Biochemist: The target is a plasmid stabilization protein from Moraxella: MSDYHIEYSPESQLNLEKIAQYYVDVLGYEQAMNLMERIFVAIDSLSFMPMRCPKVHWHSHIHKLVVPSLPYVAYFTISQNPINRVEILQIMHGSKSDAKLIEHYQGFTAF

The starting nanobody, numbered sequentially, is: QVQLQESGGGLVQAGGSLRLSCAASGRTDSINLMAWFRQTPGKEREFVAAINRSGSFMLYADSVKGRLTISRGNAKNTVSLQMNVLKPDDTAVYYCAAVVRIGGDDHTYWGQGTQVTVSS

Modelled complex:
């Protein structure tokens, strides 16, 4: 089995809802829908060889994916027992400081 | 390249329920996001709800949260919109939409719409 199953944390679901609402407010529904699609396509690519994405320097198990052509970063973990799994922890604007992420995930253990 | 067919519209009393369905055909393997929009005469098309390929993410307009539920069928590119506690303000033509990435570009396909009428 070469593909990873992708799951979204409650926090990442809230992040996505806020991002979508921002685009609706600024650009209207059709363009917002198209932009959200690009985010999902990028995250879906993690089903294939997610370890290609670098780890963050502040945690031994958290990786990051920069969404192509958009200012968003997805933070995720990879596990292989009992199944190949990617868990999306957060999806954040790339301009935001890592400080709150570092504090929140201090001591976090992914299985 | 993608065809969308809505069904399930009709006339219902206020407070009632209705279930819309949308079936995609054609090049459906590249559909990543499906959504419902609605339009009343003289107004712009209004977002209702969207769902991603896996069904793991759903987005709702504030005006419909808690009353309308979008869901996906497992084996087919089909979405449903369960509509509960309907109000006269929900009267509109409901359109299904699908977002497809072809050659690196996003394309949105629309169905022909299905009429929902909510009487007082």
């Amino acid at each position: 089995m070469s593909d990873y199953h992708i799951e979204y944390s409650p926090e990442s679901q809230l992040n996505l809802e806020k991002i979508a609402q921002y685009y609706v407010d600024v650009l209207g529904y059709e363009q917002a829908m198209n932009l959200m699609e690009r985010i999902f396509v990028a995250i879906d690519s993690l089903s294939f060889m997610p370890m290609r994405c670098p780890k963050v320097h502040w945690h031994s198990h958290i990786h990051k994916l920069v969404v192509p052509s958009l200012p968003y970063v997805a933070y995720f973990t990879i596990s292989q027992n009992p199944i190949n799994r990617v868990e999306i922890l957060q999806i954040m604007h790339g301009s935001k400081s890592d400080a709150k992420l570092i504090e929140h995930y201090q001591g976090f253990t992914a299985f | 390249q993608v065809q969308l067919q809505e069904s399930g519209g009709g006339l219902v009393q206020a407070g009632g329920s209705l279930r819309l369905s949308c079936a995609a055909s054609g090049r459906t393997d590249s559909i990543n996001l499906m959504a419902w929009f609605r339009q009343t005469p003289g107004k712009e098309r209004e977002f209702v709800a969207a769902i991603n390929r896996s069904g793991s993410f759903m987005l709702y307009a504030d005006s419909v949260k808690g009353r309308l539920t979008i869901s996906r069928g497992n084996a087919k590119n089909t979405v449903s919109l369960q509509m509960n506690v309907l109000k006269p303000d929900d009267t509109a033509v409901y359109y299904c939409a699908a977002v497809v990435r072809i050659g690196g570009d996003d394309h949105t396909y629309w169905g022909q719409g299905t009429q929902v009428t909510v009487s007082s």

Structural biologist: Every structure here is computed, and every verdict on binding rests on a predicted score, not a measurement.

Biochemist: What does S56I/F57L/T108R do?

Structural biologist: It ranks level with the start, which remains the working design. In CDR2, I56 packs against target Y8 and F40, while L57 loses target L16 but touches more neighbors. CDR3's R108 trades a hydrogen bond to target N34 for a salt bridge with E30. The pose shifts and other packing disappears, perhaps cancelling any gains.

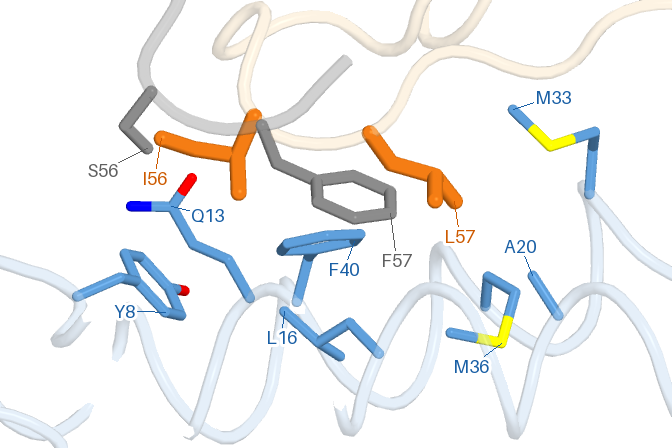
F57L and S56I near target Y8, L16 and F40, with old side chains gray, new ones orange and target residues blue. Here and below, any dashes link polar atoms that lie close in one sampled model; the text follows the consensus of the predictions, so the two can differ.

Biochemist: And L33P/V99I?

Structural biologist: That ranks worse, with no reliable pose. Originally, CDR1's L33 packs against target M33 and F40, and CDR3's V99 against target M33 and E37. Proline could distort the backbone, but neither mutation is tested alone.

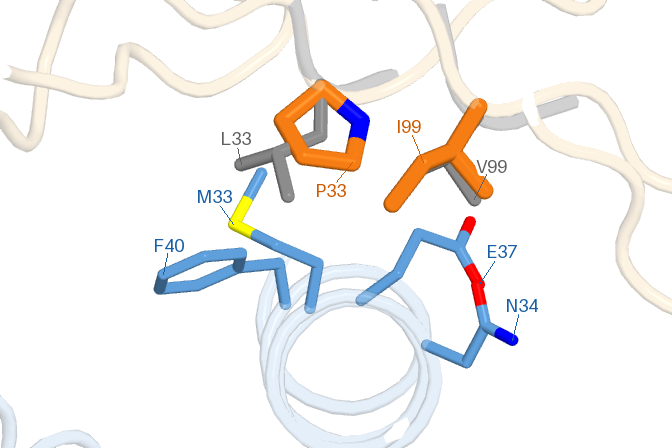
L33P and V99I beside target M33, E37 and F40.

Biochemist: How about F57H/L59Y/R101M?

Structural biologist: Far inferior by the score, and its placement is uncertain. Binder F57 had covered target L16 and F40, L59 touched target E17, and R101 only grazed the target. Polar histidine may suit F57's greasy patch poorly.

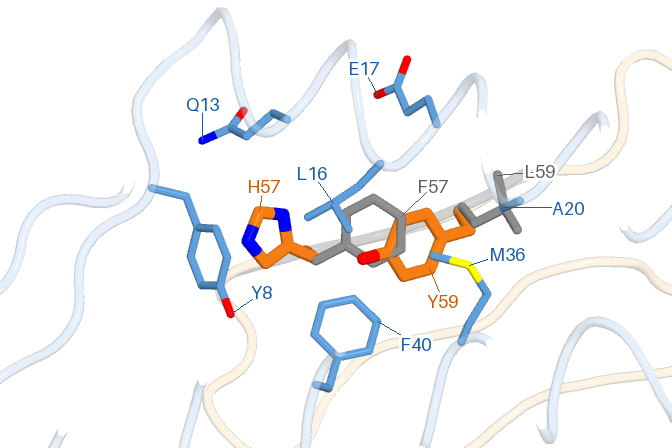
F57H and L59Y, laid onto the earlier pose, near target L16, E17 and F40.

Biochemist: What comes of N32Q/L33R/A97G?

Structural biologist: The ranking hardly moves, so the start stays. In a different pose, Q32 touches target E37 without the former hydrogen bond, R33 exchanges target F40 for N34, and G97 loses a faint contact.

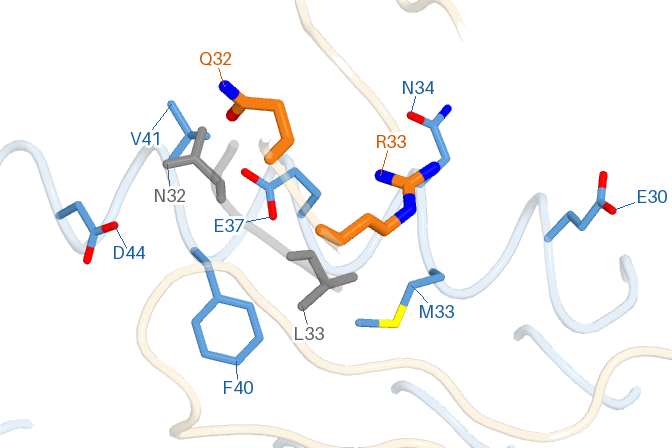
L33R and N32Q near target M33, N34, E37 and F40.

Biochemist: And A97I/D106Y/T108N, all in CDR3?

Structural biologist: A tie, and nothing carries forward. Y106 removes a negative charge near target E37 and packs against N34, E37 and R38. However, N108 loses the hydrogen bond to target N34, and I97 finds no steady partner. These effects may offset each other.

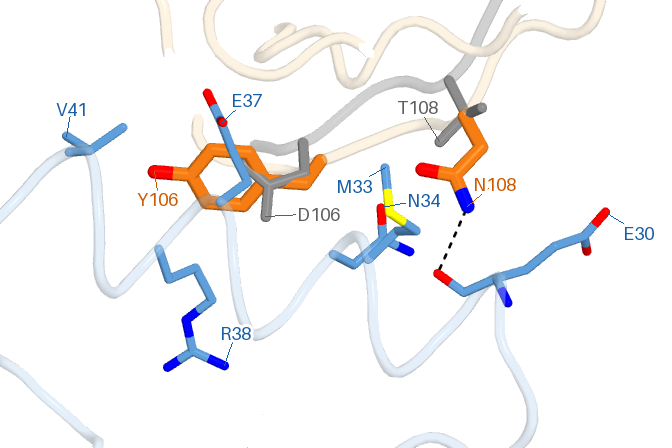
D106Y and T108N beside target N34, E37 and R38.

Biochemist: What about D29S/V99I?

Structural biologist: It ranks far better and becomes the working design. Binder position 29 has no steady target contact before or after, and I99 retains target E37 while losing M33. The pose shifts: binder L33's backbone hydrogen-bonds to target E37, framework F47 reaches target M33, and framework F37 moves from target Y29 and M33 to E30. The mutated residues' own contacts don't explain the gain.

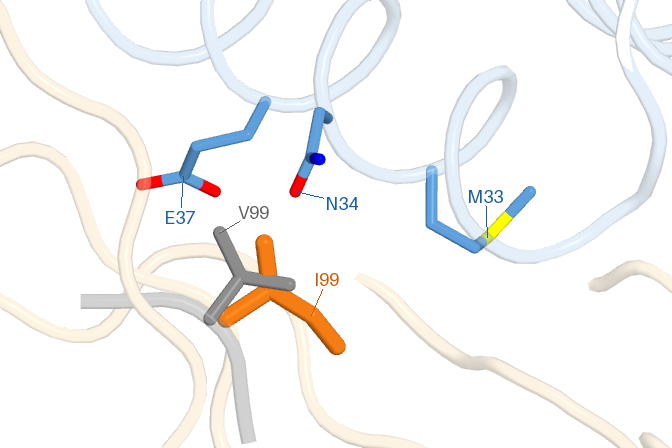
V99I near target M33, N34 and E37.

Biochemist: Where does N32Y/R101N/D106P land?

Structural biologist: It is superior by the score, so all three are kept. Y32 gives up a hydrogen bond to target E37 but spreads across F40, V41 and D44. N101 now hydrogen-bonds to that glutamate and removes a positive charge near target R38. P106 packs against target N34 and E37, surrendering a salt bridge with R38 that binder D105 takes over. Broader packing and less repulsion plausibly both help.

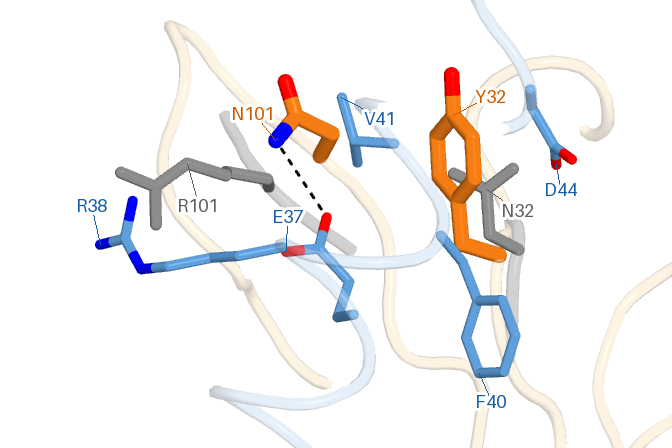
N32Y and R101N among target E37, R38, F40, V41 and D44.

Biochemist: What happens with L33I/D105E?

Structural biologist: The score barely separates it from the working design, which stands. Like leucine, I33 contacts target M33, M36, E37 and F40, and E105 preserves the salt bridge with target R38. Binder F57 gains target M33, while binder G104 loses a backbone hydrogen bond.

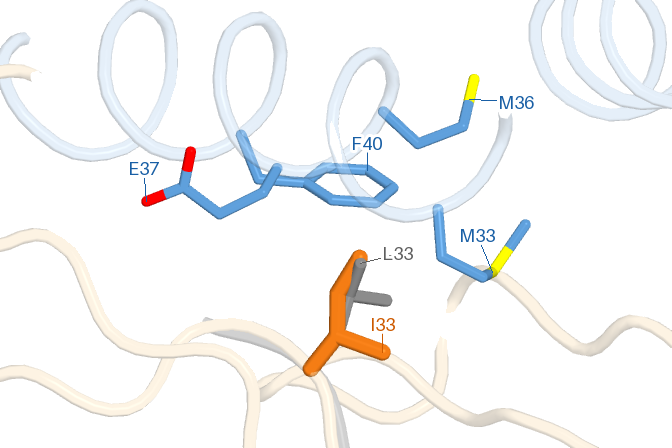
L33I against target M33, M36, E37 and F40.

Biochemist: And R53N/I99S?

Structural biologist: This pair ranks worse. N53 in CDR2 loses arginine's salt bridge with target D44, and little S99 only brushes target E37, where isoleucine packed. Either loss could be responsible.

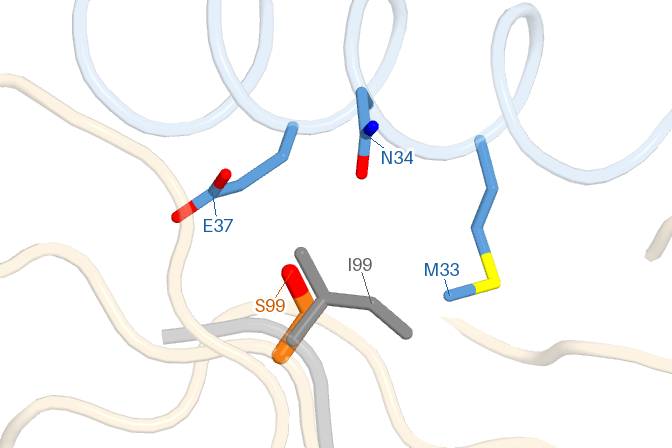
I99S near target M33, N34 and E37.

Biochemist: How does S56M/F57L/P106R fare?

Structural biologist: Far worse in rank, with no dependable pose. Binder S56 had contacted target Y8 and Q13, F57 target L16, A20, M36 and F40, and P106 target N34 and E37. Leucine at 57 was tolerated in the first step, so the accompanying mutations or the changed pose probably matter.

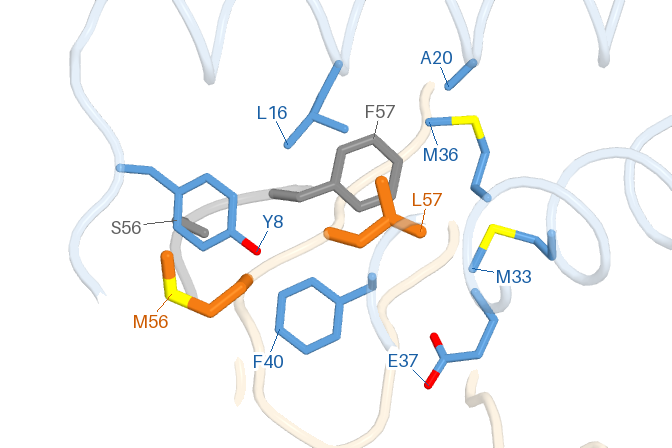
F57L and S56M near target Y8, L16, M36 and F40.

Biochemist: What of S54N/F57Q/V100R?

Structural biologist: By the score it is far inferior, and no convincing pose emerges. Binder S54 and V100 only skimmed the target, so suspicion falls on putting polar glutamine into F57's hydrophobic site, though arginine's bulk could also interfere.

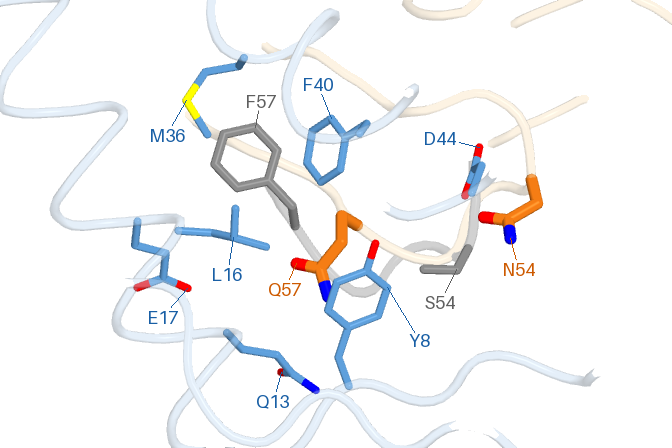
F57Q and S54N near target Y8, L16, M36 and F40.

Biochemist: And N52G/S56D/F57R?

Structural biologist: It ranks far worse and cannot be placed confidently. Glycine removes the side chain that rested on target F40, while positions 56 and 57 bring charges to a largely nonpolar surface, where shedding water is probably costly.

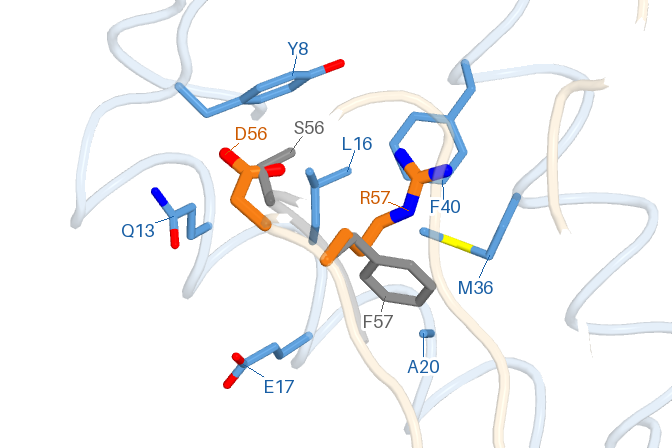
F57R and S56D, laid onto the earlier pose, near target Y8, L16 and F40.

Biochemist: What does F57E/I99T give?

Structural biologist: A large drop in rank, without a trustworthy pose. Glutamate replaces the ring lying on target L16, A20, M36 and F40, and threonine shrinks the side chain beside target E37. Every variant with a polar or charged residue at 57 has fared badly, although always alongside other mutations.

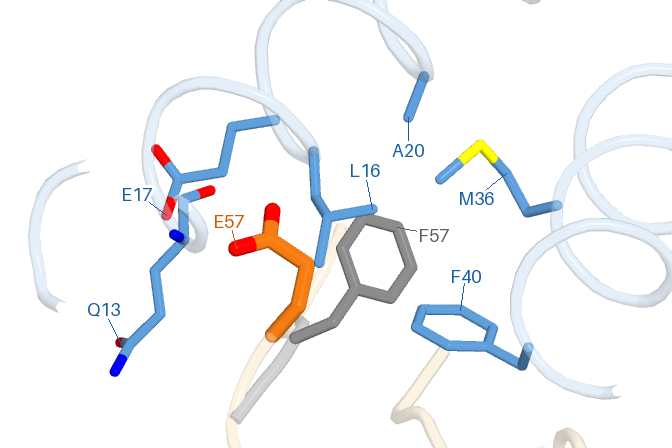
F57E, laid onto the earlier pose, near target L16, A20, M36 and F40.

Biochemist: How about L33I/A35S in CDR1?

Structural biologist: It ranks about the same and is not kept. I33 again matches leucine's contacts, and binder F57 again reaches target M33. Neither alanine nor serine at 35 steadily touches the target.

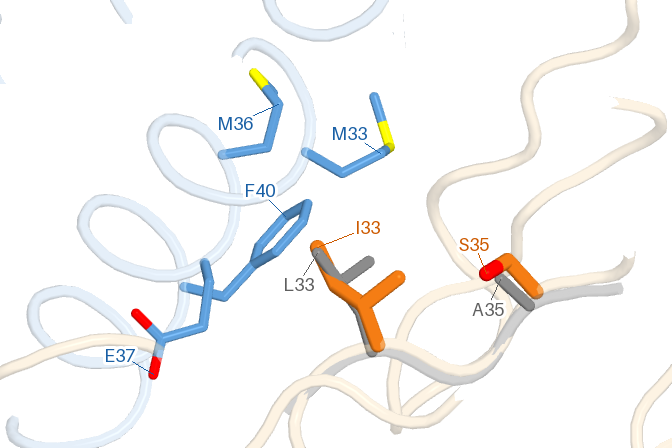
L33I and A35S near target M33, M36, E37 and F40.

Biochemist: And L33I/S56A/V100A?

Structural biologist: This ranks better and becomes the working design. I33 behaves as before, A56 keeps serine's contacts with target Y8 and Q13, and A100, like valine, barely reaches target E37. Since L33I brought no gain in two earlier steps, the alanines or the combination may be responsible, but the contacts don't show how.

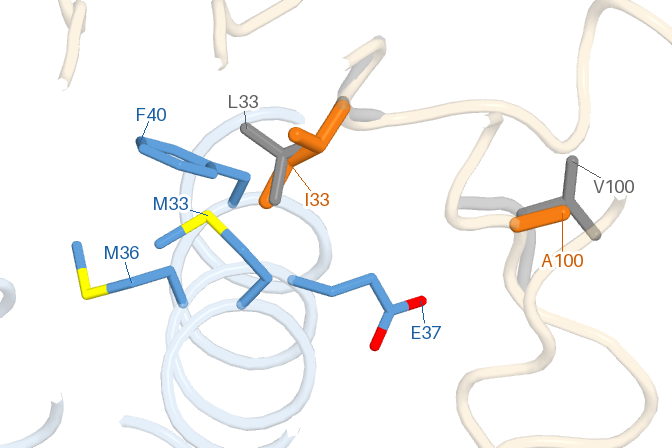
L33I and V100A near target M33, M36, E37 and F40.

Biochemist: What follows from I33L/N52K/I99V?

Structural biologist: The variant is far inferior by the score, and its pose is unresolved. Binder I33 and I99 had both packed against target M33 and E37, and N52 against target F40. Two mutations restore starting residues, which makes long, charged K52 beside that aromatic ring a suspect, though losing I99 may also count.

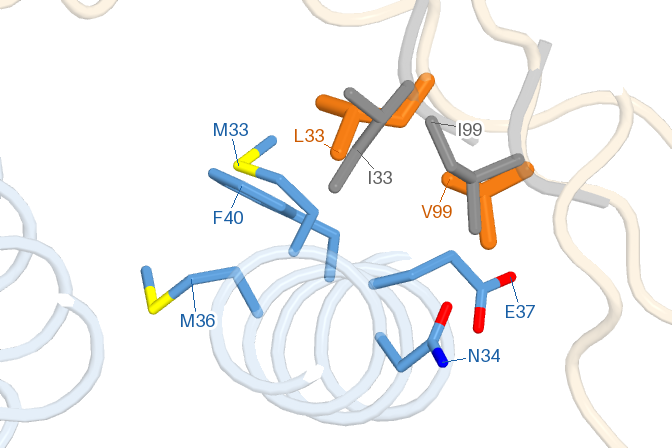
I33L and I99V near target M33, E37 and F40.

Biochemist: Which design is best overall?

Structural biologist: The one carrying D29S/N32Y/L33I/S56A/V99I/V100A/R101N/D106P, which ranks far better than the start and has a confidently predicted interface: QVQLQESGGGLVQAGGSLRLSCAASGRTSSIYIMAWFRQTPGKEREFVAAINRSGAFMLYADSVKGRLTISRGNAKNTVSLQMNVLKPDDTAVYYCAAIANIGGDPHTYWGQGTQVTVSS

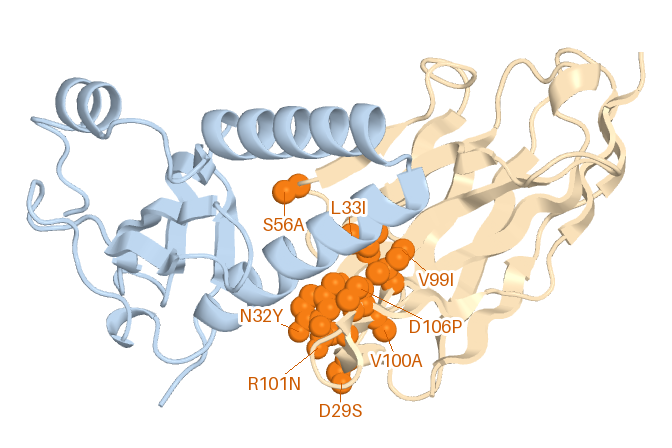
The whole final complex, with the target pale blue, the binder pale orange and side chains that differ from the start as orange spheres.

Biochemist: So what does this target want from a binder?

Structural biologist: The predictions favor hydrophobic cover for its helical surface. Binder F57 lies across target L16, A20, M33, M36 and F40. Leucine or isoleucine at binder 33 and isoleucine at 99 pack around target M33 and E37, while binder Y32 covers target F40 and V41, and framework F47 and CDR2's L59 meet target Y29.

Polar partners complete the interface: binder N101 hydrogen-bonds to target E37, and binder R53 and R45 pair with target D44 and E30. The best design also has small residues at binder 52, 56 and 100, and proline at 106.

Although mutations always came in groups, the predictions argue against polar or charged residues at binder 57, proline at 33, lysine or glycine at 52, and small polar residues at 99.